# Fitting a nanobody to the strand edge of ThiS

The site on thiamine biosynthesis protein ThiS, from an unclassified Candidatus Rokubacteria organism, poses a mixed chemical problem. An exposed strand offers backbone hydrogen bonds, while hydrophobic side chains on that strand and a nearby helix sit among acidic and basic ones. A binder has to cover the hydrophobic surface without leaving those charges buried and unpaired.

Target sequence: MKVILRNPKREVQVAGGRRVKDVLRELEIIPETVLVIRGDTLVTADQMVTDDDTIELRPVMSGGSASRGAPRGEASGEMIGDAS

Starting nanobody: DVQLVESGGGLVQPGGSLRLSCAASGRTSSIKAVGWFRQAPGKEREFVVAILPGNITLDAVSLEGRFTISRDNAKNTVYLQINSLRPEDTAVYYCASSLQSAVELLSRPAEYDYWGQGTLVTVSS

The predicted pose of the binder on its target:
Amino acid sequence: MKVILRNPKREVQVAGGRRVKDVLRELEIIPETVLVIRGDTLVTADQMVTDDDTIELRPVMSGGSASRGAPRGEASGEMIGDAS
Amino acid sequence: DVQLVESGGGLVQPGGSLRLSCAASGRTSSIKAVGWFRQAPGKEREFVVAILPGNITLDAVSLEGRFTISRDNAKNTVYLQINSLRPEDTAVYYCASSLQSAVELLSRPAEYDYWGQGTLVTVSS
Repeated sequence: MKVILRNPKREVQVAGGRRVKDVLRELEIIPETVLVIRGDTLVTADQMVTDDDTIELRPVMSGGSASRGAPRGEASGEMIGDAS
Repeated sequence: DVQLVESGGGLVQPGGSLRLSCAASGRTSSIKAVGWFRQAPGKEREFVVAILPGNITLDAVSLEGRFTISRDNAKNTVYLQINSLRPEDTAVYYCASSLQSAVELLSRPAEYDYWGQGTLVTVSS
């Protein structure tokens, strides 16, 4: 499946056949920080996506100048294994 | 520390192809992501593509799929395949490594900890 991000427009290919929230977790995106759009329709984090789907992510806090408690700080934790 | 060395730049004709290499050395086990950026004369450094854990790729859509990243872990090397070259692709191409893999951050140059020296790609009209 294809995931579209903006500013700049970027795309990621990942496996479908799972819930939107599982896709977002693999990409280290907090579900509450984005709106998920499939075609012209908002979809929820609990909805299933297939390998042929395309979703677009739009930030929920558009226009904000200060990030409050941004979860993607310097340490994105889960992928840091035994980093030497 | 990580050292990155790009190679493979040169002069090519429009419509041609080129493969850039980014060889990593030093503390390479700490690398979570590798990205390619480019800087054309008089312009800001622009995100091209990145590779993340699990061979997940993050691509700039404006480049229309002409740029493909791949990795050879046995050689600690990341490649950038550039196809259908256009004069506007003329730039210095940089590879960079990051200690994080958050996809929303990896288009930002400031999120990369180590940078190569760059390799020049010139597409003659």

Nothing here was measured: structures and outcomes alike are computed predictions. Numbering runs sequentially along each chain, not by an antibody scheme, and residues belong to the binder unless labelled as the target's.

In the starting model, CDR2 residues I56 and L58 cover target R10, V12, V14, E26 and L27 between them. D59 and V61 pair their backbones with target E11 and K9. From CDR3, V103 rests against target L5, L27 and I29, while S101 and S107 hydrogen-bond to target E28 and R10. Each trial modifies the running best and is compared with it.

## 1. P53R+L58F

Predicted binding is much weaker with P53R+L58F. Before these CDR2 mutations, P53 touches target M79 and L58 lies against target R10 and V12. The variant has no reliable placement, so its new contacts cannot be read. Both replacements are bulkier and crowding is plausible, but this pair does not show which is responsible.

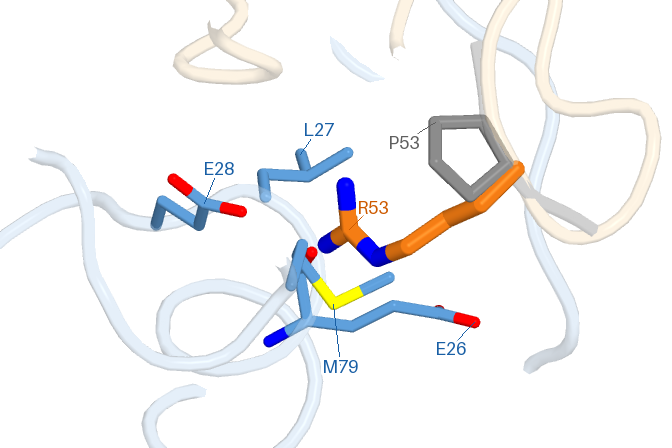
P53R laid onto the earlier pose, with the old side chain gray, the new one orange, and target E26, L27, E28 and M79 blue. Dashes in these pictures mark polar contacts in a single prediction; only those that persist from model to model count as bonds in the text.

## 2. L58K

L58K ranks far lower than the start. Leucine covers target V12 and lies alongside target R10, whereas the lysine variant finds no dependable pose. A likely reason is that lysine brings a positive charge next to an arginine, in a place where hydrophobic packing would also strip away its water.

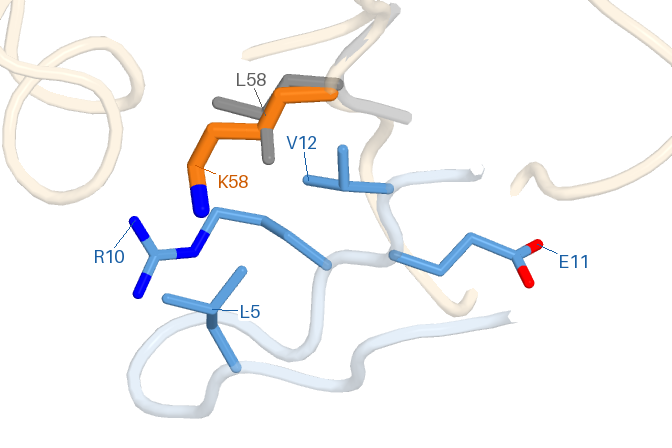
L58K superimposed on the earlier pose, beside target L5, R10, E11 and V12.

## 3. S30T+I56D

S30T+I56D underperforms badly in silico. S30 in CDR1 has no consistent partner, but I56 sits against target V14, E26 and L27, and after the mutations the binding geometry is uncertain. Aspartate is the likelier culprit, though it is not tested alone: it would remove hydrophobic cover and place one carboxylate near another.

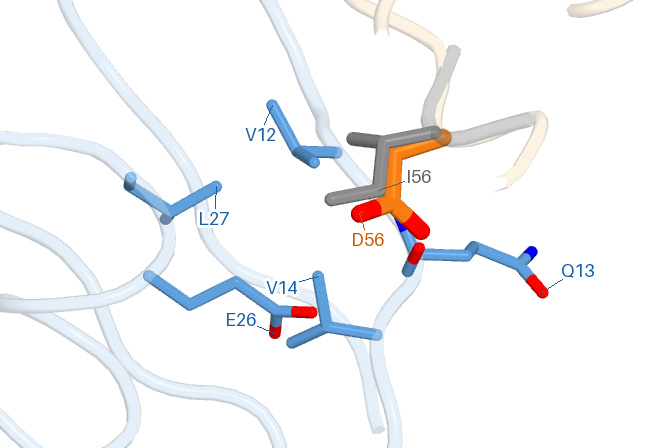
I56D on the earlier pose, with target V12, Q13, V14, E26 and L27.

## 4. G54R+L105G

G54R+L105G ranks higher and becomes the running best. Where G54 in CDR2 has no regular contact, arginine forms salt bridges with target E26 and D82 and hydrogen-bonds to the backbone of both. The pose shifts, and E104 gains a salt bridge to target R10. Position 105 in CDR3 has no steady partner before or after. The new charge pairs offer the simplest explanation, although glycine could also help CDR3 settle differently.

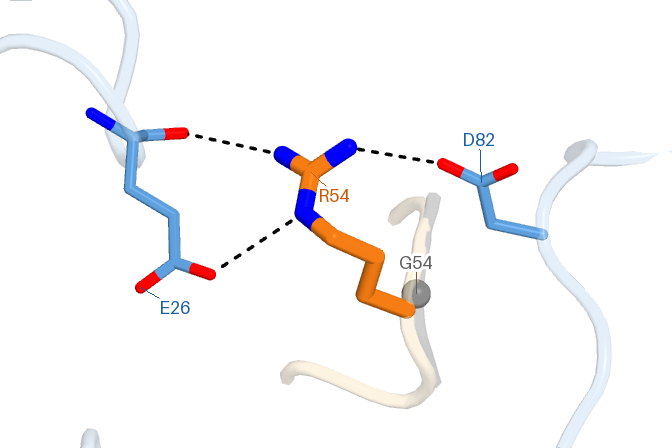
G54R with target E26 and D82, the old binder laid onto the new pose.

## 5. A102P+S107I

The pair A102P+S107I is computed to be unfavorable. Isoleucine keeps the packing of S107 against target P8 and R10 but cannot make its hydrogen bond to that arginine. Proline gives up the faint contacts of A102. Elsewhere in CDR3, S101 loses its bond to target E28 and E104 its salt bridge to target R10. These polar losses probably outweigh a new contact between E104 and target I29.

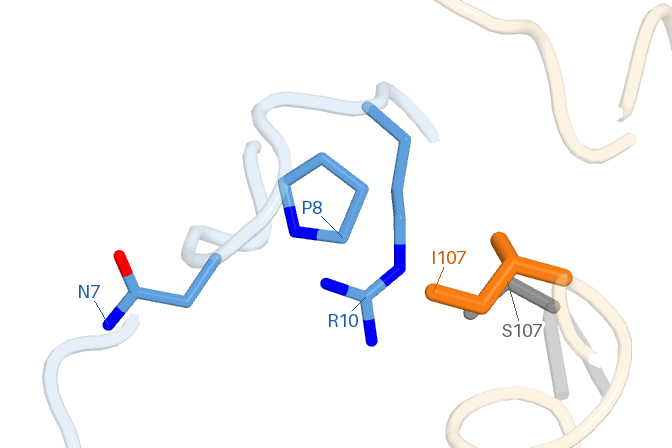
S107I next to target N7, P8 and R10.

## 6. S101G+S107T

S101G+S107T gives a poorer predicted binder. Glycine drops the hydrogen bond to target E28. Threonine still touches target P8 and R10 but, despite its hydroxyl, no longer bonds to the arginine. The pose also moves, separating CDR1 from the target's C-terminal tail. Losing two hydrogen bonds may explain the result, but their individual costs are unknown.

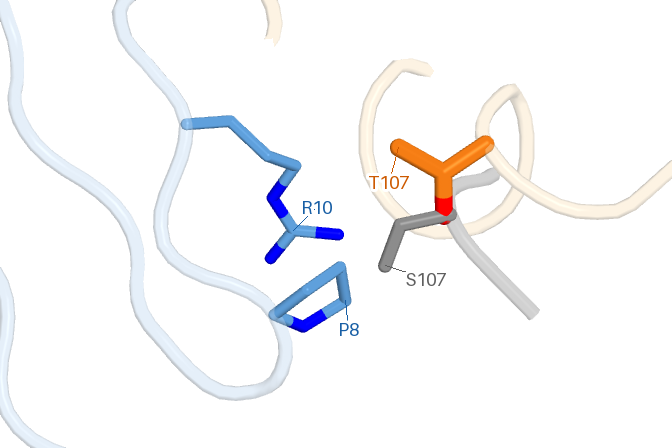
S107T alongside target P8 and R10.

## 7. L99R

L99R leaves the ranking essentially unchanged and is not carried forward. This CDR3 leucine touches target R72, while arginine finds no lasting partner. As the pose shifts, S29 and I31 also let go of target G77, M79 and I80. That so much can disappear at little cost suggests these tail contacts contribute little.

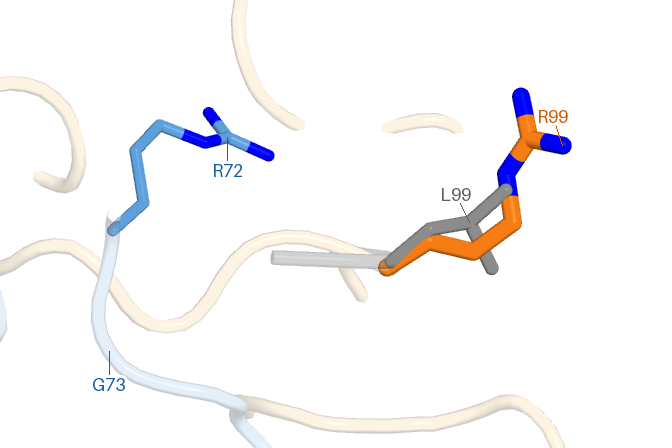
L99R near target R72 and G73.

## 8. S29Q+N55I

With S29Q+N55I, the design ranks far lower. In the running best, S29 in CDR1 meets target G77, and N55 in CDR2 only grazes target D82 and S84. The variant cannot be placed with confidence, and such modest contacts do not explain so large a drop. A change in loop shape is possible, since asparagine can adopt turn geometries that isoleucine resists.

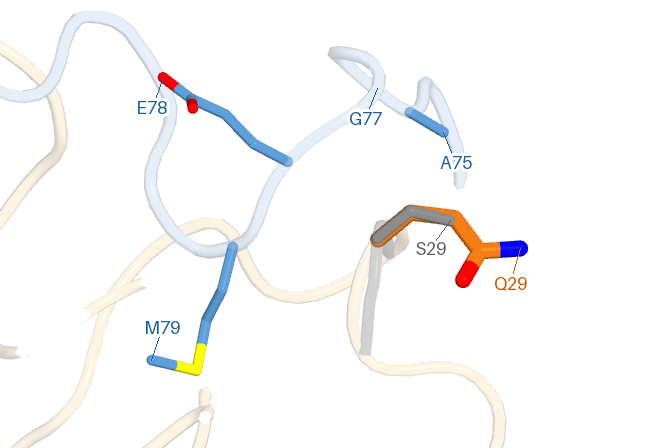
S29Q overlaid on the earlier pose, with target A75, G77, E78 and M79.

## 9. S29T+L58G

S29T+L58G is computed to be strongly unfavorable. The original residues contact target G77 and target R10 and V12, respectively, and no trustworthy pose emerges without them. Glycine removes the whole side chain at 58 and loosens the backbone beside the strand pairing. Given trial 2, that seems the likelier cause, though S29T may contribute.

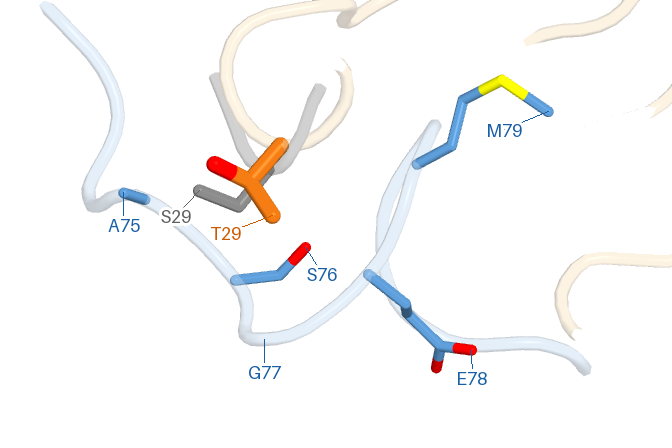
S29T beside target residues A75 through M79.

## 10. T57I+E111I

Predicted binding is about the same with T57I+E111I, so the running best stays. Either side chain at CDR2 position 57 merely brushes target E11, V12 and Q13, and CDR3 position 111 has no stable contact in either form. Framework N73 picks up target E78 without evident benefit. Both mutated side chains appear peripheral.

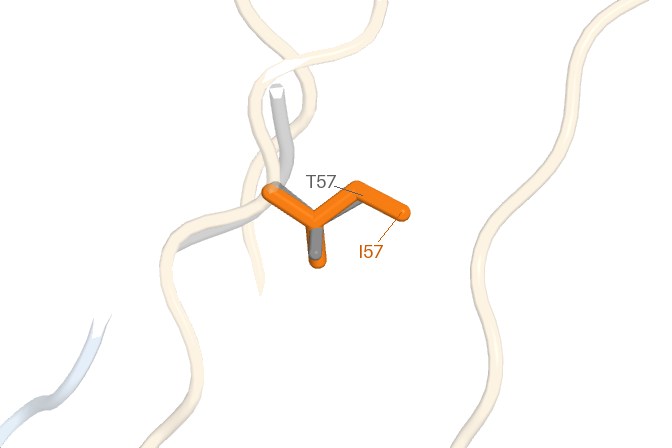
T57I, with no target residue close enough to draw.

## 11. K32N+I56W

K32N+I56W makes a far poorer predicted binder. K32 in CDR1 normally hydrogen-bonds to the backbone of target E74, and I56 fits against target V14, E26 and L27. The variant's placement is unresolved. Tryptophan may be too large for the space between strand and helix, although the loss of lysine cannot be excluded as a cause.

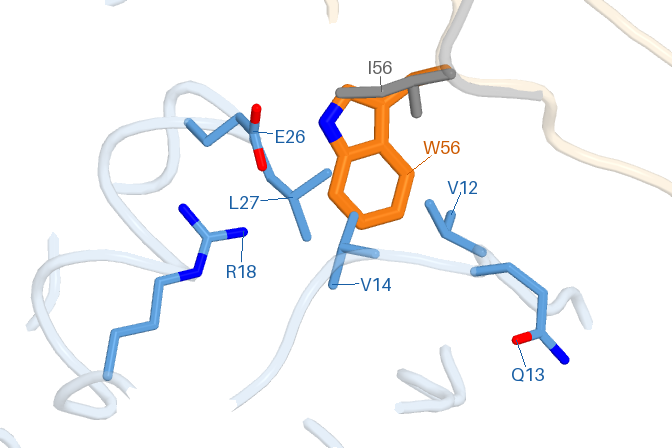
I56W set on the earlier pose, among target V12, Q13, V14, R18, E26 and L27.

## 12. D59M

D59M underperforms the running best in silico. Methionine retains the backbone hydrogen bond to target E11 and adds packing against it. Replacing an acid near a glutamate looks attractive, and the contacts do not account for the decline. Perhaps a short polar side chain better suits the solvation or local shape at this end of CDR2.

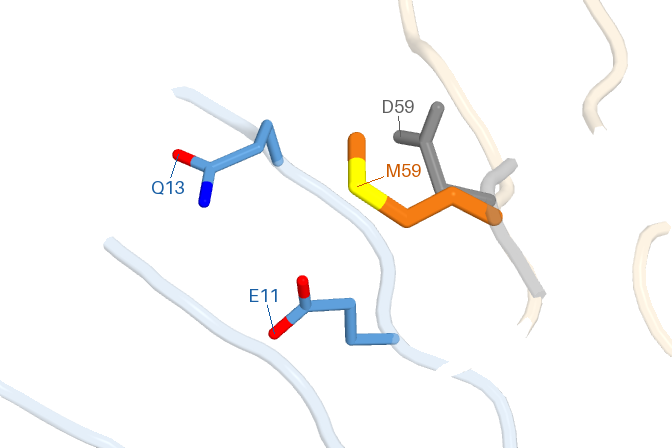
D59M with target E11 and Q13.

## 13. D59N+L99Y

D59N+L99Y ranks about level with the running best and is not kept. Asparagine preserves the backbone bond to target E11, while tyrosine trades the leucine's contact with target R72 for target A70 and P71. Unless the two mutations offset each other, position 59 does not need a negative charge, which fits a preference for something short and polar.

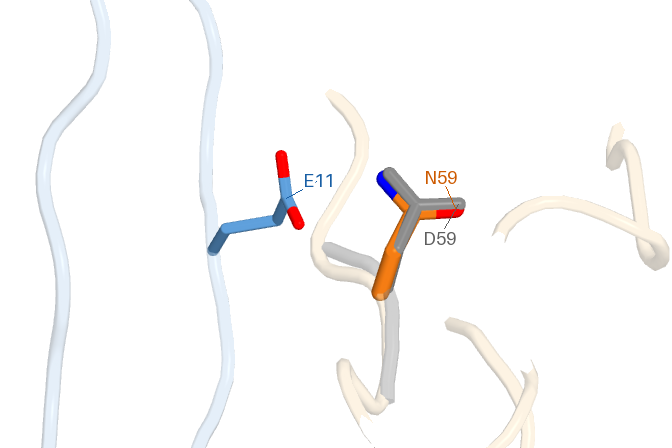
D59N beside target E11.

## 14. S30Q+R54S

Predicted binding is weaker for S30Q+R54S. Position 30 has no steady partner with either residue. Serine at 54, however, loses all of the arginine's interactions with target E26 and D82, and the pose shifts, releasing CDR1 from the tail. Together with trial 4, this points to R54 as useful, although neither trial changes it alone.

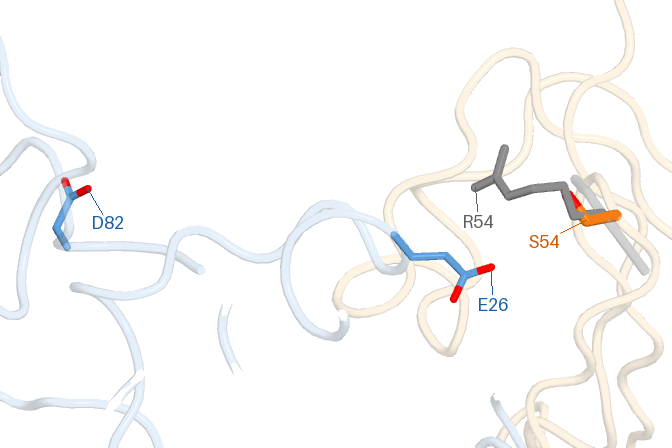
R54S with target E26 and D82.

## 15. I31F+P53M

I31F+P53M ranks lower. I31 in CDR1 touches target M79 and pairs with the backbone of target I80, which P53 also contacts. Neither larger replacement holds on to the target. In the altered pose, R54 also loses its salt bridge to target E26, which may matter more than the tail contacts do.

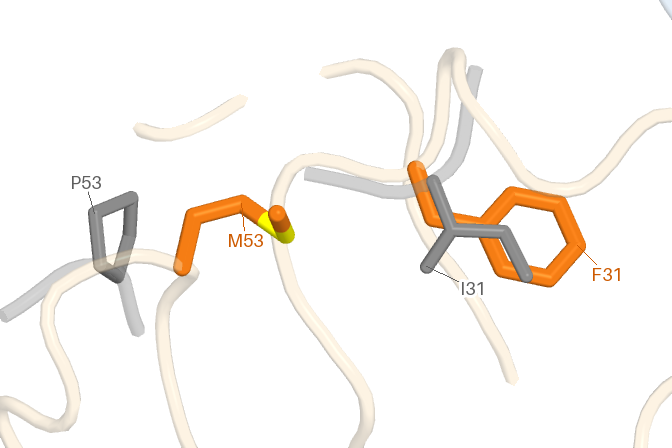
I31F and P53M, the old binder laid onto the new pose, with no target residue near enough to draw.

## 16. L58I+A102R

L58I+A102R outperforms the running best in silico and replaces it. Isoleucine maintains the packing against target R10 and V12, conserving the size and hydrophobicity of leucine. Arginine turns a glancing CDR3 contact into packing against target E28, where its charge may help, though no salt bridge is modelled. The gain comes despite V103 leaving target I29 and S107 losing its bond to target R10. Either mutation, or both, could be responsible.

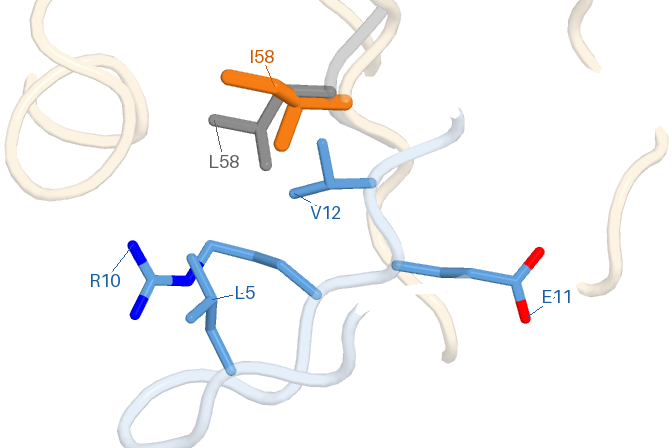
L58I among target L5, R10, E11 and V12.

## 17. I31T

I31T is computed to be favorable and is carried forward. Threonine gives up the isoleucine's contacts with target M79 and I80, and S29, V34 and P53 also leave the tail. In the shifted pose, V103 gains a backbone hydrogen bond with target L27, and S107 recovers its bond to target R10. Shedding tail contacts brings no benefit in trial 7, so the improvement more likely reflects better seating of CDR3.

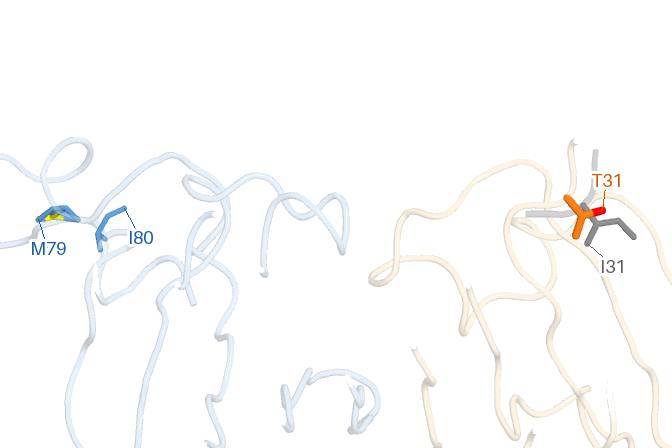
I31T with target M79 and I80.

## 18. P53R

P53R makes no appreciable difference to predicted binding and is not retained. Proline has no regular contact in this background. Arginine adds a hydrogen bond to the backbone of target E26, the pose moves, and E104 meets target I29, all without net gain. This tolerance casts suspicion on L58F in trial 1, although the surrounding design has changed since then.

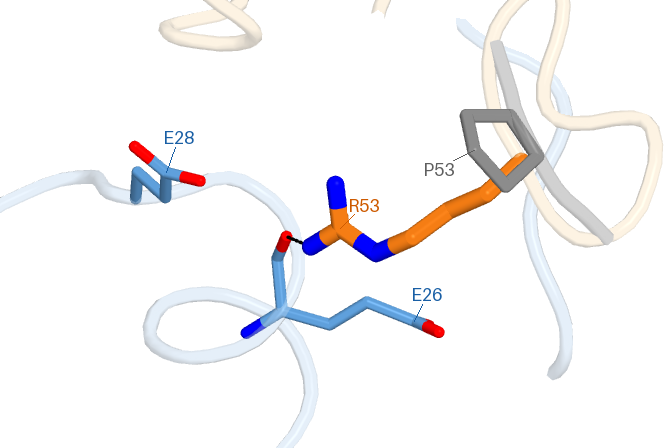
P53R with target E26 and E28, the old binder laid onto the new pose.

## The resulting design

The overall best comes from trial 17. It carries I31T+G54R+L58I+A102R+L105G, ranks far higher than the start and has a confidently predicted interface.

Final sequence: DVQLVESGGGLVQPGGSLRLSCAASGRTSSTKAVGWFRQAPGKEREFVVAILPRNITIDAVSLEGRFTISRDNAKNTVYLQINSLRPEDTAVYYCASSLQSRVEGLSRPAEYDYWGQGTLVTVSS

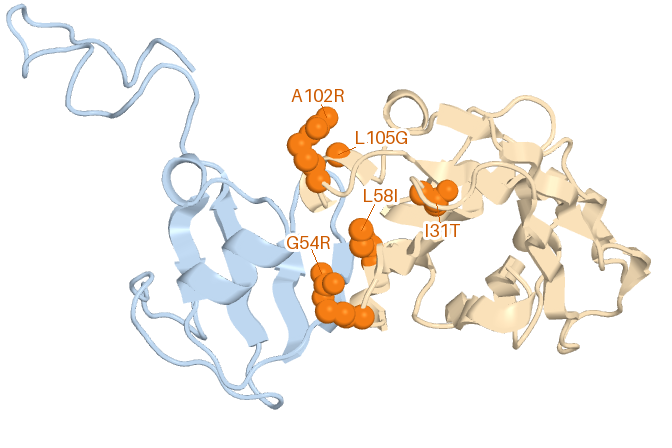
The whole final complex, with the target pale blue, the binder pale orange and side chains that differ from the start as orange spheres.

## What this target wants from a binder

The predictions favor backbone pairing along the exposed strand, with T57, D59 and V61 bonded to target Q13, E11 and K9. Next to those bonds, they favor medium-sized aliphatic side chains: isoleucine at 56 against target V14, E26 and L27, and isoleucine or leucine at 58 against target R10 and V12. Position 59 appears to suit a short polar residue.

Around this core, the models favor complementary charges and small hydrogen-bonding groups. R54 pairs with target E26, R102 and S101 meet target E28, and E104 and S107 engage target R10. V103 supplies both packing and a backbone bond at target L27.

The clearest thing to avoid is a charged, aromatic or missing side chain at 56 or 58. Every such variant ranks far lower, though only L58K is tested alone. Methionine at 59 is also disfavored, as are the combinations that replace R54, S101 or S107. Contacts with the target's glycine-rich tail are a poor guide to predicted binding, and the best design concentrates its interface on the strand, the helix and their adjoining loops.